Researcher: This site on a Streptomyces response regulator transcription factor, possibly just one domain of the protein, mixes greasy side chains with polar and charged ones. How can a nanobody cover the former without stranding the latter away from water?

The target is: MTGAFDHLTPREREVLLKIASGLTNAEIGAELGVTTGTVKTDVNGLLTKLGLRDRVQATILAYESGLIRPRTS

The starting nanobody is: QVQLQESGGGLVQAGGSLRLSCAASRSISNPLLTNWYRQPPGMQRELVATIFSGGFTSYADSVKGRFTISRDRARNTVYLQMNSLKPEDTGVYYCNAKEFTPSGTGIGSYWGQGTQVTVSS

This is the structural model for those sequences.
């Protein structure tokens, strides 16, 4: 399943991973050097492109697909 | 419970075309994506193509430009159009559909039985 994301832009992949890591739009903006508003636009575009209802679904997808893995002790 | 049924496989000469179909027994309530996988003889199953519910598609490098995944929502069917077929495309092709659970907190996964594609030189 992770190969399905190979054709997302680098920005789209990065935004998806940060959403799945639990970052807010403000936190993502701080990390990427862009405004919170720009992040909101990026997030909405990504959700629409993939057909996801919200950030919760994006997070579930990232973990279920193996794009991001839970840390283990 | 969703059941998937592949069809459209067969024997074809190199350079030819086939269209595979993956029909679902009912409309998927919370659709996420559908994959086509293939398993060449004696090899591991590999991802070939994906279509997300939002329309985004992705392809393995080995098939890009030759294969096209598409969807007909009215027929609950996903297609794989395979053009310019090569002997290397030989294998069993499986469809796999994923949906969010009704609660939205998990992902369910459904597989078809597979359809044989054989490309002769």

Modeller: Every structure here, and every gain or loss in binding, is a computational estimate rather than a measurement. Numbering is sequential along each chain, not by an antibody scheme. Each variant is built on and compared with the reference, the best design so far.

Researcher: The binder's Leu33, in CDR1, rests on target Met1, and Phe100, in CDR3, on target Leu52, Gln57 and Ile60. Should L33I with F100I be avoided?

Modeller: Yes, predicted binding drops, and no reliable pose emerges. Isoleucine may cover less of that patch than a ring does, but either mutation could be responsible.

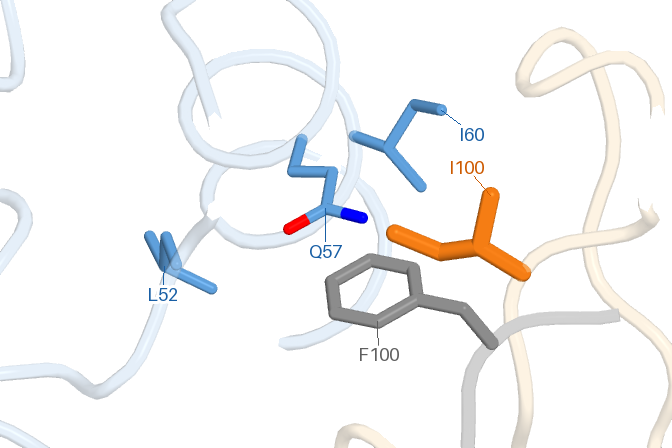
F100I beside target Leu52, Gln57 and Ile60, with the old side chain gray, the new one orange and target residues blue. Dashes in these pictures mark polar contacts in a single prediction; a bond that most other predictions lack is treated as absent in the text.

Researcher: Tyr59 in CDR2 grazes target His7, and Gly106 in CDR3 grazes target Ile60. What are Y59F and G106R likely to do to binding?

Modeller: Likely diminish it. The placement becomes uncertain, so the lost hydroxyl and the bulky new charge cannot be judged separately.

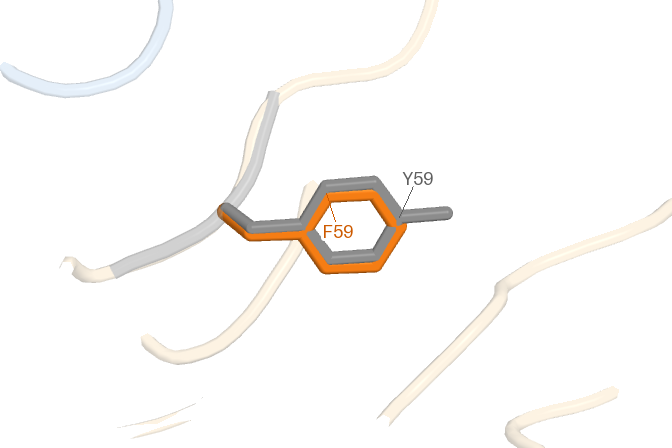
Y59F laid onto the reference pose, with no target residue near enough to draw.

Researcher: Thr57 in CDR2 has no steady contact, while Ile107 in CDR3 lies against target Ile60 and Glu64. Does T57I with I107K weaken or strengthen binding?

Modeller: Weakens, by prediction, with no dependable pose. Lysine might seem a partner for Glu64, but its charge may sit poorly beside Ile60. T57I could also contribute.

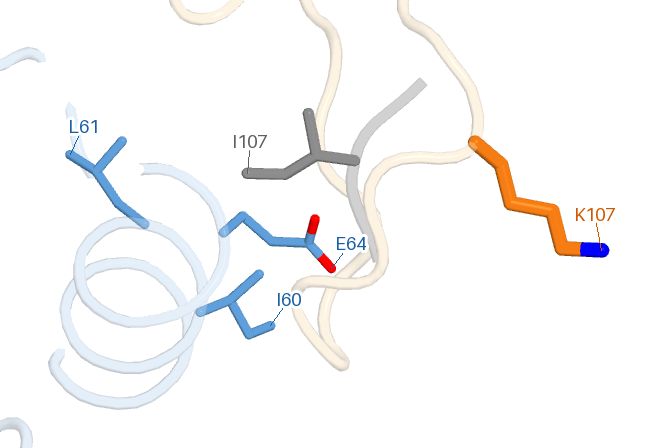
I107K laid onto the reference pose near target Ile60, Leu61 and Glu64.

Researcher: Should I107N alone, at that same contact with Ile60 and Glu64, be avoided?

Modeller: Yes, expected binding falls, and the pose is again unsettled. Asparagine is similar in size but polar, which suggests that this position needs a hydrophobic surface.

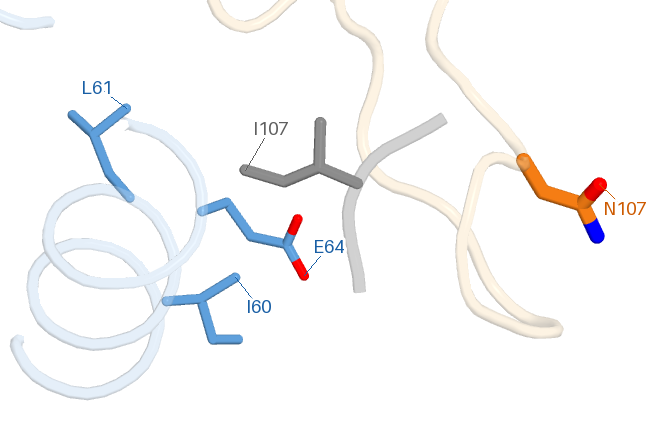
I107N laid onto the reference pose near target Ile60, Leu61 and Glu64.

Researcher: Pro31 in CDR1 makes no lasting contact with the target. What's P31L likely to do?

Modeller: Likely enhance binding, and this variant becomes the reference. Leu31 makes no lasting contact either, while binder Leu32 loses its packing on target Leu61, and binder Ser53 its hydrogen bond to the target's Gly51 backbone. The contacts don't explain the gain; perhaps removing proline lets the loop relax.

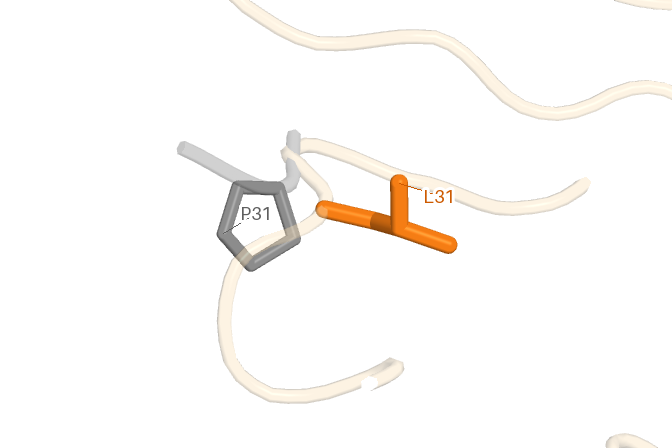
P31L, with no target residue close enough to show.

Researcher: Phe52 in CDR2 nestles against target Ala4, Phe5 and Leu50, and Gly106 skims Ile60. Does F52Y with G106T weaken or strengthen binding?

Modeller: It weakens predicted binding sharply, leaving no trustworthy pose. A hydroxyl could be costly among those nonpolar residues, but the threonine might equally explain the loss.

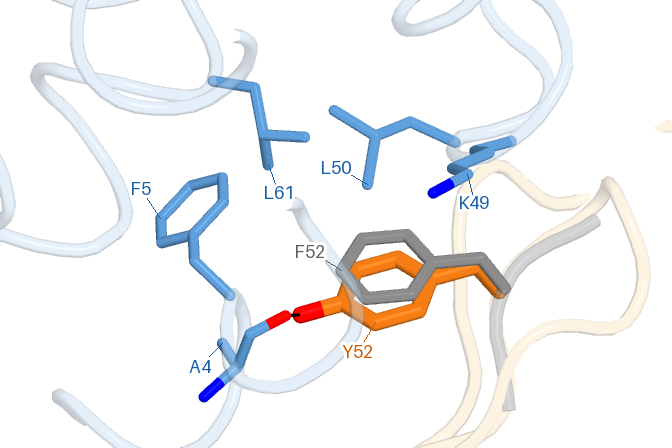
F52Y among target Ala4, Phe5, Lys49, Leu50 and Leu61.

Researcher: In CDR2, Ser58 hydrogen-bonds to the backbone of target Gly3 and Ala4 and contacts Ala4 and His7. Tyr59 now leans on His7 too. Should S58T with Y59D be avoided?

Modeller: Yes, modelled binding declines. Thr58 keeps the packing but not the hydrogen bonds, and Asp59 hardly reaches His7. Binder Phe56 also loses target Leu50, and framework Lys64 loses His7. The pair seems to loosen this whole edge.

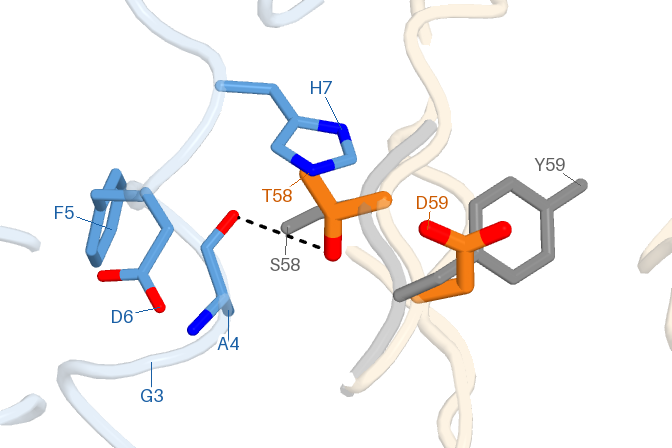
S58T and Y59D beside the target stretch from Gly3 to His7.

Researcher: What's G106S likely to do by itself, given that the glycine only brushes target Ile60?

Modeller: Likely diminish binding greatly, with no convincing pose. Since even serine is costly, the loop may need glycine's backbone freedom or lack room for a side chain. That could also account for the earlier losses involving this position.

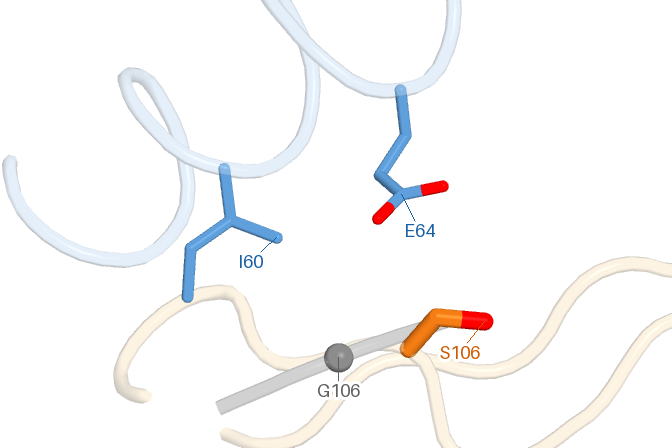
G106S laid onto the reference pose near target Ile60 and Glu64.

Researcher: Ser53 in CDR2 lightly touches target Leu50 and Gly51, and Gly108 in CDR3 has no steady contact. Does S53R with G108D weaken or strengthen binding?

Modeller: Strengthens, in the prediction, and both mutations enter the reference. Arg53 lies against Gly51 and hydrogen-bonds to its backbone, while Asp108 forms no stable contact. Arginine's reach plausibly suits this target loop, though neither mutation is tried alone.

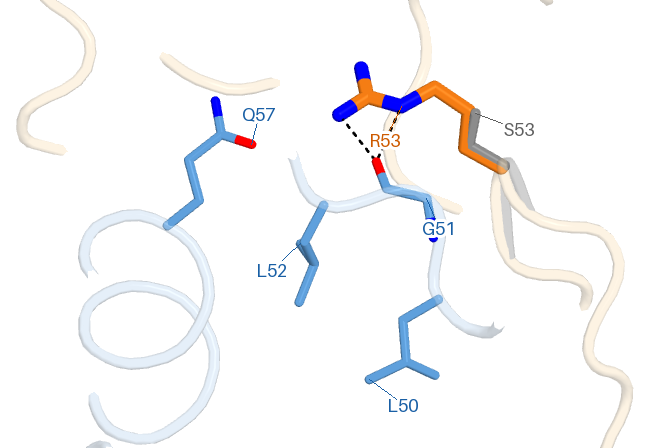
S53R beside target Leu50, Gly51, Leu52 and Gln57.

Researcher: Lys98 in CDR3 sits against target Met1. Should K98L be avoided?

Modeller: On its own, yes: predicted binding drops. Leu98 only grazes Met1, and binder Lys64 loses a hydrogen bond to target His7. In this setting, the shorter side chain may reach methionine less well.

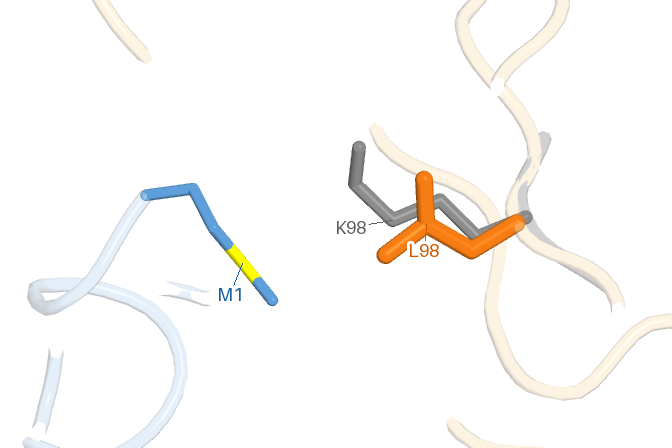
K98L next to target Met1.

Researcher: Asn30 in CDR1 has no regular target contact. What's N30G likely to do alongside K98L, which again replaces the lysine on Met1?

Modeller: The pair likely diminishes binding. Gly30 gains no contact and Leu98 still only skims Met1, so any extra CDR1 flexibility apparently fails to compensate.

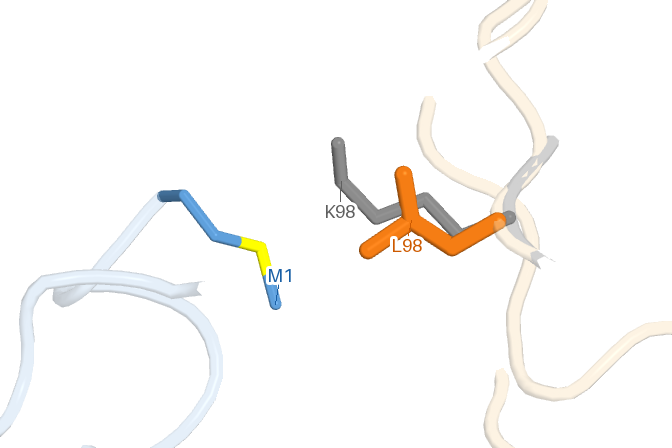
K98L, from the variant also carrying N30G, next to target Met1.

Researcher: Gly54 in CDR2 makes a backbone-to-backbone hydrogen bond with target Leu50. Does G54K weaken or strengthen binding?

Modeller: It weakens expected binding severely, and the nanobody finds no clear placement. Backbones this close probably leave little space for a side chain, or require angles that glycine adopts most easily.

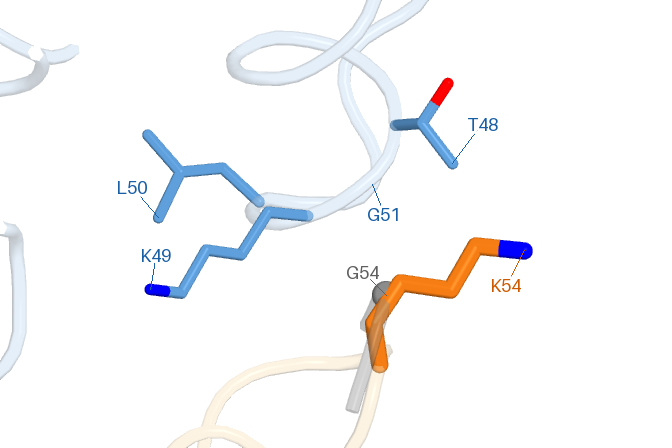
G54K beside target Thr48, Lys49, Leu50 and Gly51.

Researcher: Leu32 in CDR1 just brushes target Leu50, Leu52 and Leu61, and Lys98 still rests on Met1. Should L32V with K98L be avoided?

Modeller: No, it boosts predicted binding and becomes the reference. Val32 keeps the same light contacts, and Leu98 now settles against Met1. Because K98L alone loses ground, L32V makes the difference here, perhaps by letting the loops seat differently. Whether it helps without Leu98 is unknown.

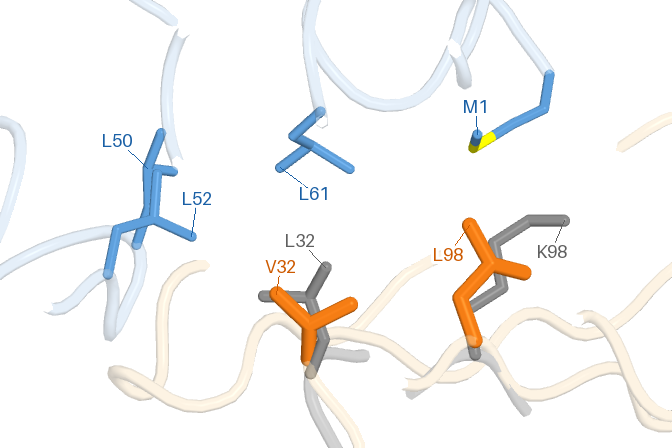
L32V and K98L with target Met1, Leu50, Leu52 and Leu61.

Researcher: Gly54 has its backbone bond to target Leu50, and Gly104 in CDR3 grazes target Ile60. What are G54Y and G104N likely to do?

Modeller: Likely diminish binding substantially, with no credible pose. That fits a need for glycine at position 54, although G104N may add to the loss.

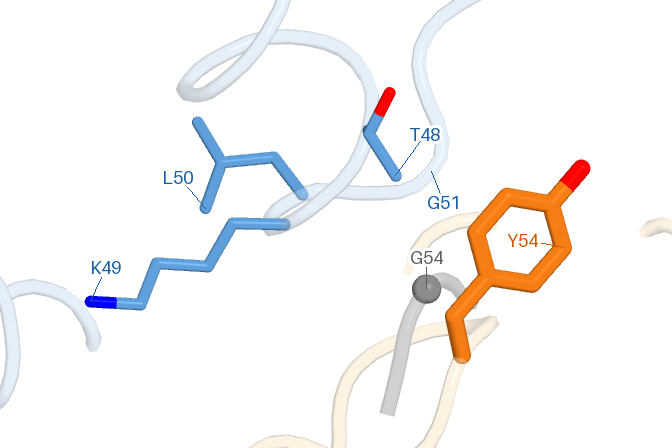
G54Y beside target Thr48, Lys49, Leu50 and Gly51.

Researcher: Phe56 in CDR2 spans target His7, Leu8, Lys49 and Leu50, and Ile107 now meets Ile60, Leu61 and Glu64. Does F56G with I107L weaken or strengthen binding?

Modeller: It weakens modelled binding markedly. Gly56 only brushes His7 and Lys49, Leu107 lets go of Ile60, and the Gly54 backbone bond disappears. Binder Ser58 trades its Gly3 bond and His7 packing for hydrogen bonds to His7, which binder Phe52 now touches too. Losing the ring that bridges two target segments is a plausible cause, but I107L may share it.

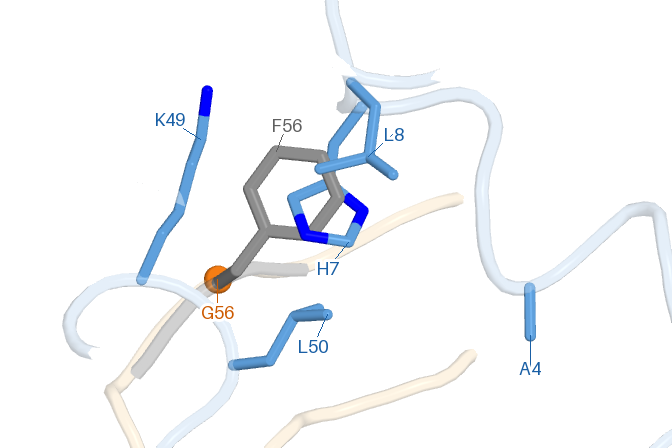
F56G with target Ala4, His7, Leu8, Lys49 and Leu50.

Researcher: Phe100 covers target Leu52, Gln57 and Ile60, while Gly106 skims Ile60 and Glu64. Should F100Y with G106E be avoided?

Modeller: Yes, predicted binding drops steeply. Tyr100 keeps the packing and even adds a hydrogen bond to the Gln57 backbone, whereas Glu106 holds no contact. Given the G106S result, losing glycine is the likelier cause, perhaps worsened by repulsion from Glu64. Tyrosine's own effect remains open.

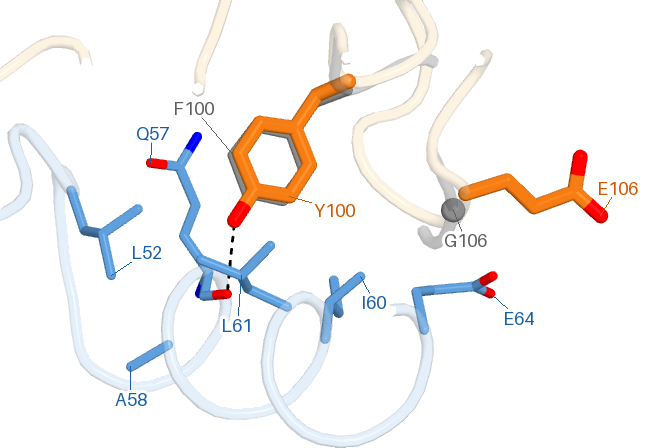
F100Y and G106E near target Leu52, Gln57, Ile60, Leu61 and Glu64.

Researcher: Ser58 bonds to the target backbone at Gly3 and Ala4 and nestles against Ala4 and His7. What's S58R likely to do?

Modeller: Likely diminish binding a great deal, leaving the pose unresolved. Arginine is probably too large for a spot where serine fits closely, consistent with even threonine missing those bonds.

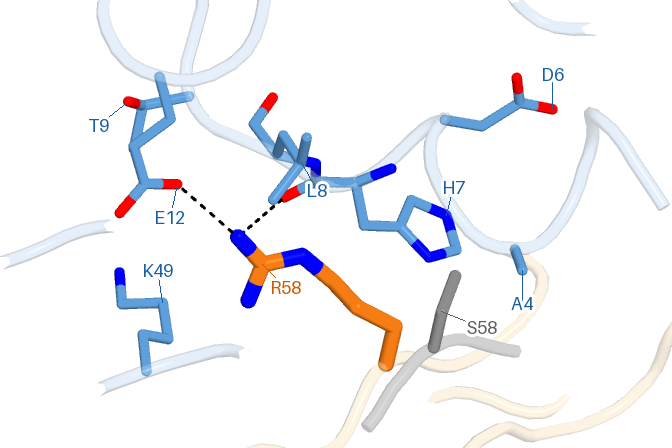
S58R near target Ala4, Asp6, His7, Leu8, Glu12 and Lys49.

Researcher: Which design comes out best overall?

Modeller: The one carrying P31L, L32V, S53R, K98L and G108D. It is predicted to bind far better than the starting nanobody, though its modelled interface is only moderately confident.

Its sequence is: QVQLQESGGGLVQAGGSLRLSCAASRSISNLVLTNWYRQPPGMQRELVATIFRGGFTSYADSVKGRFTISRDRARNTVYLQMNSLKPEDTGVYYCNALEFTPSGTGIDSYWGQGTQVTVSS

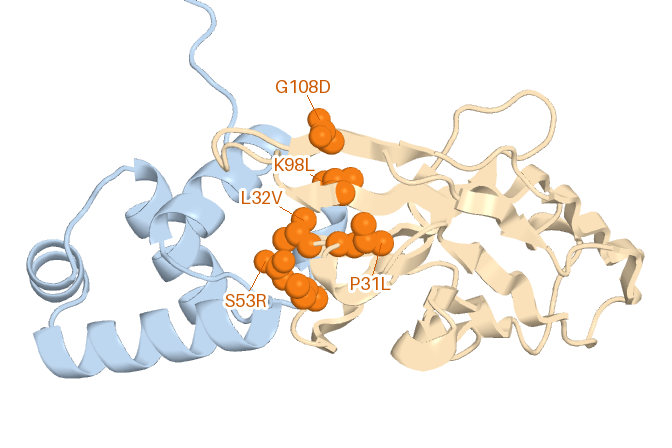
The final complex, with the target pale blue, the binder pale orange and side chains that differ from the start as orange spheres.

Researcher: So what does this target want from a binder?

Modeller: The predictions favor broad nonpolar coverage edged with hydrogen bonds to the target's backbone. Binder Phe52 and Phe56 cover the surface around target Ala4, Phe5, Leu8 and Leu50, with Leu47 and Thr50 also on Ala4. Phe100 and a hydrophobic Ile107 cover the patch formed by target Leu52, Ile60 and Leu61. Leu33 and Leu98 meet target Met1, with Leu98 favored only alongside Val32.

Among the polar contacts, a small Ser58 bonds to target Gly3 and Ala4, Gly54 to Leu50, and Arg53 to Gly51 and, in the final model, Gln57. Binder Tyr59 and Lys64 hold target His7. The predictions also favor leucine over proline at position 31, away from the contacts.

They argue against replacing Gly54 or Gly106, enlarging Ser58 or making position 107 polar. Removing the rings at positions 56 and 100 also looks risky, though that evidence comes only from paired mutations.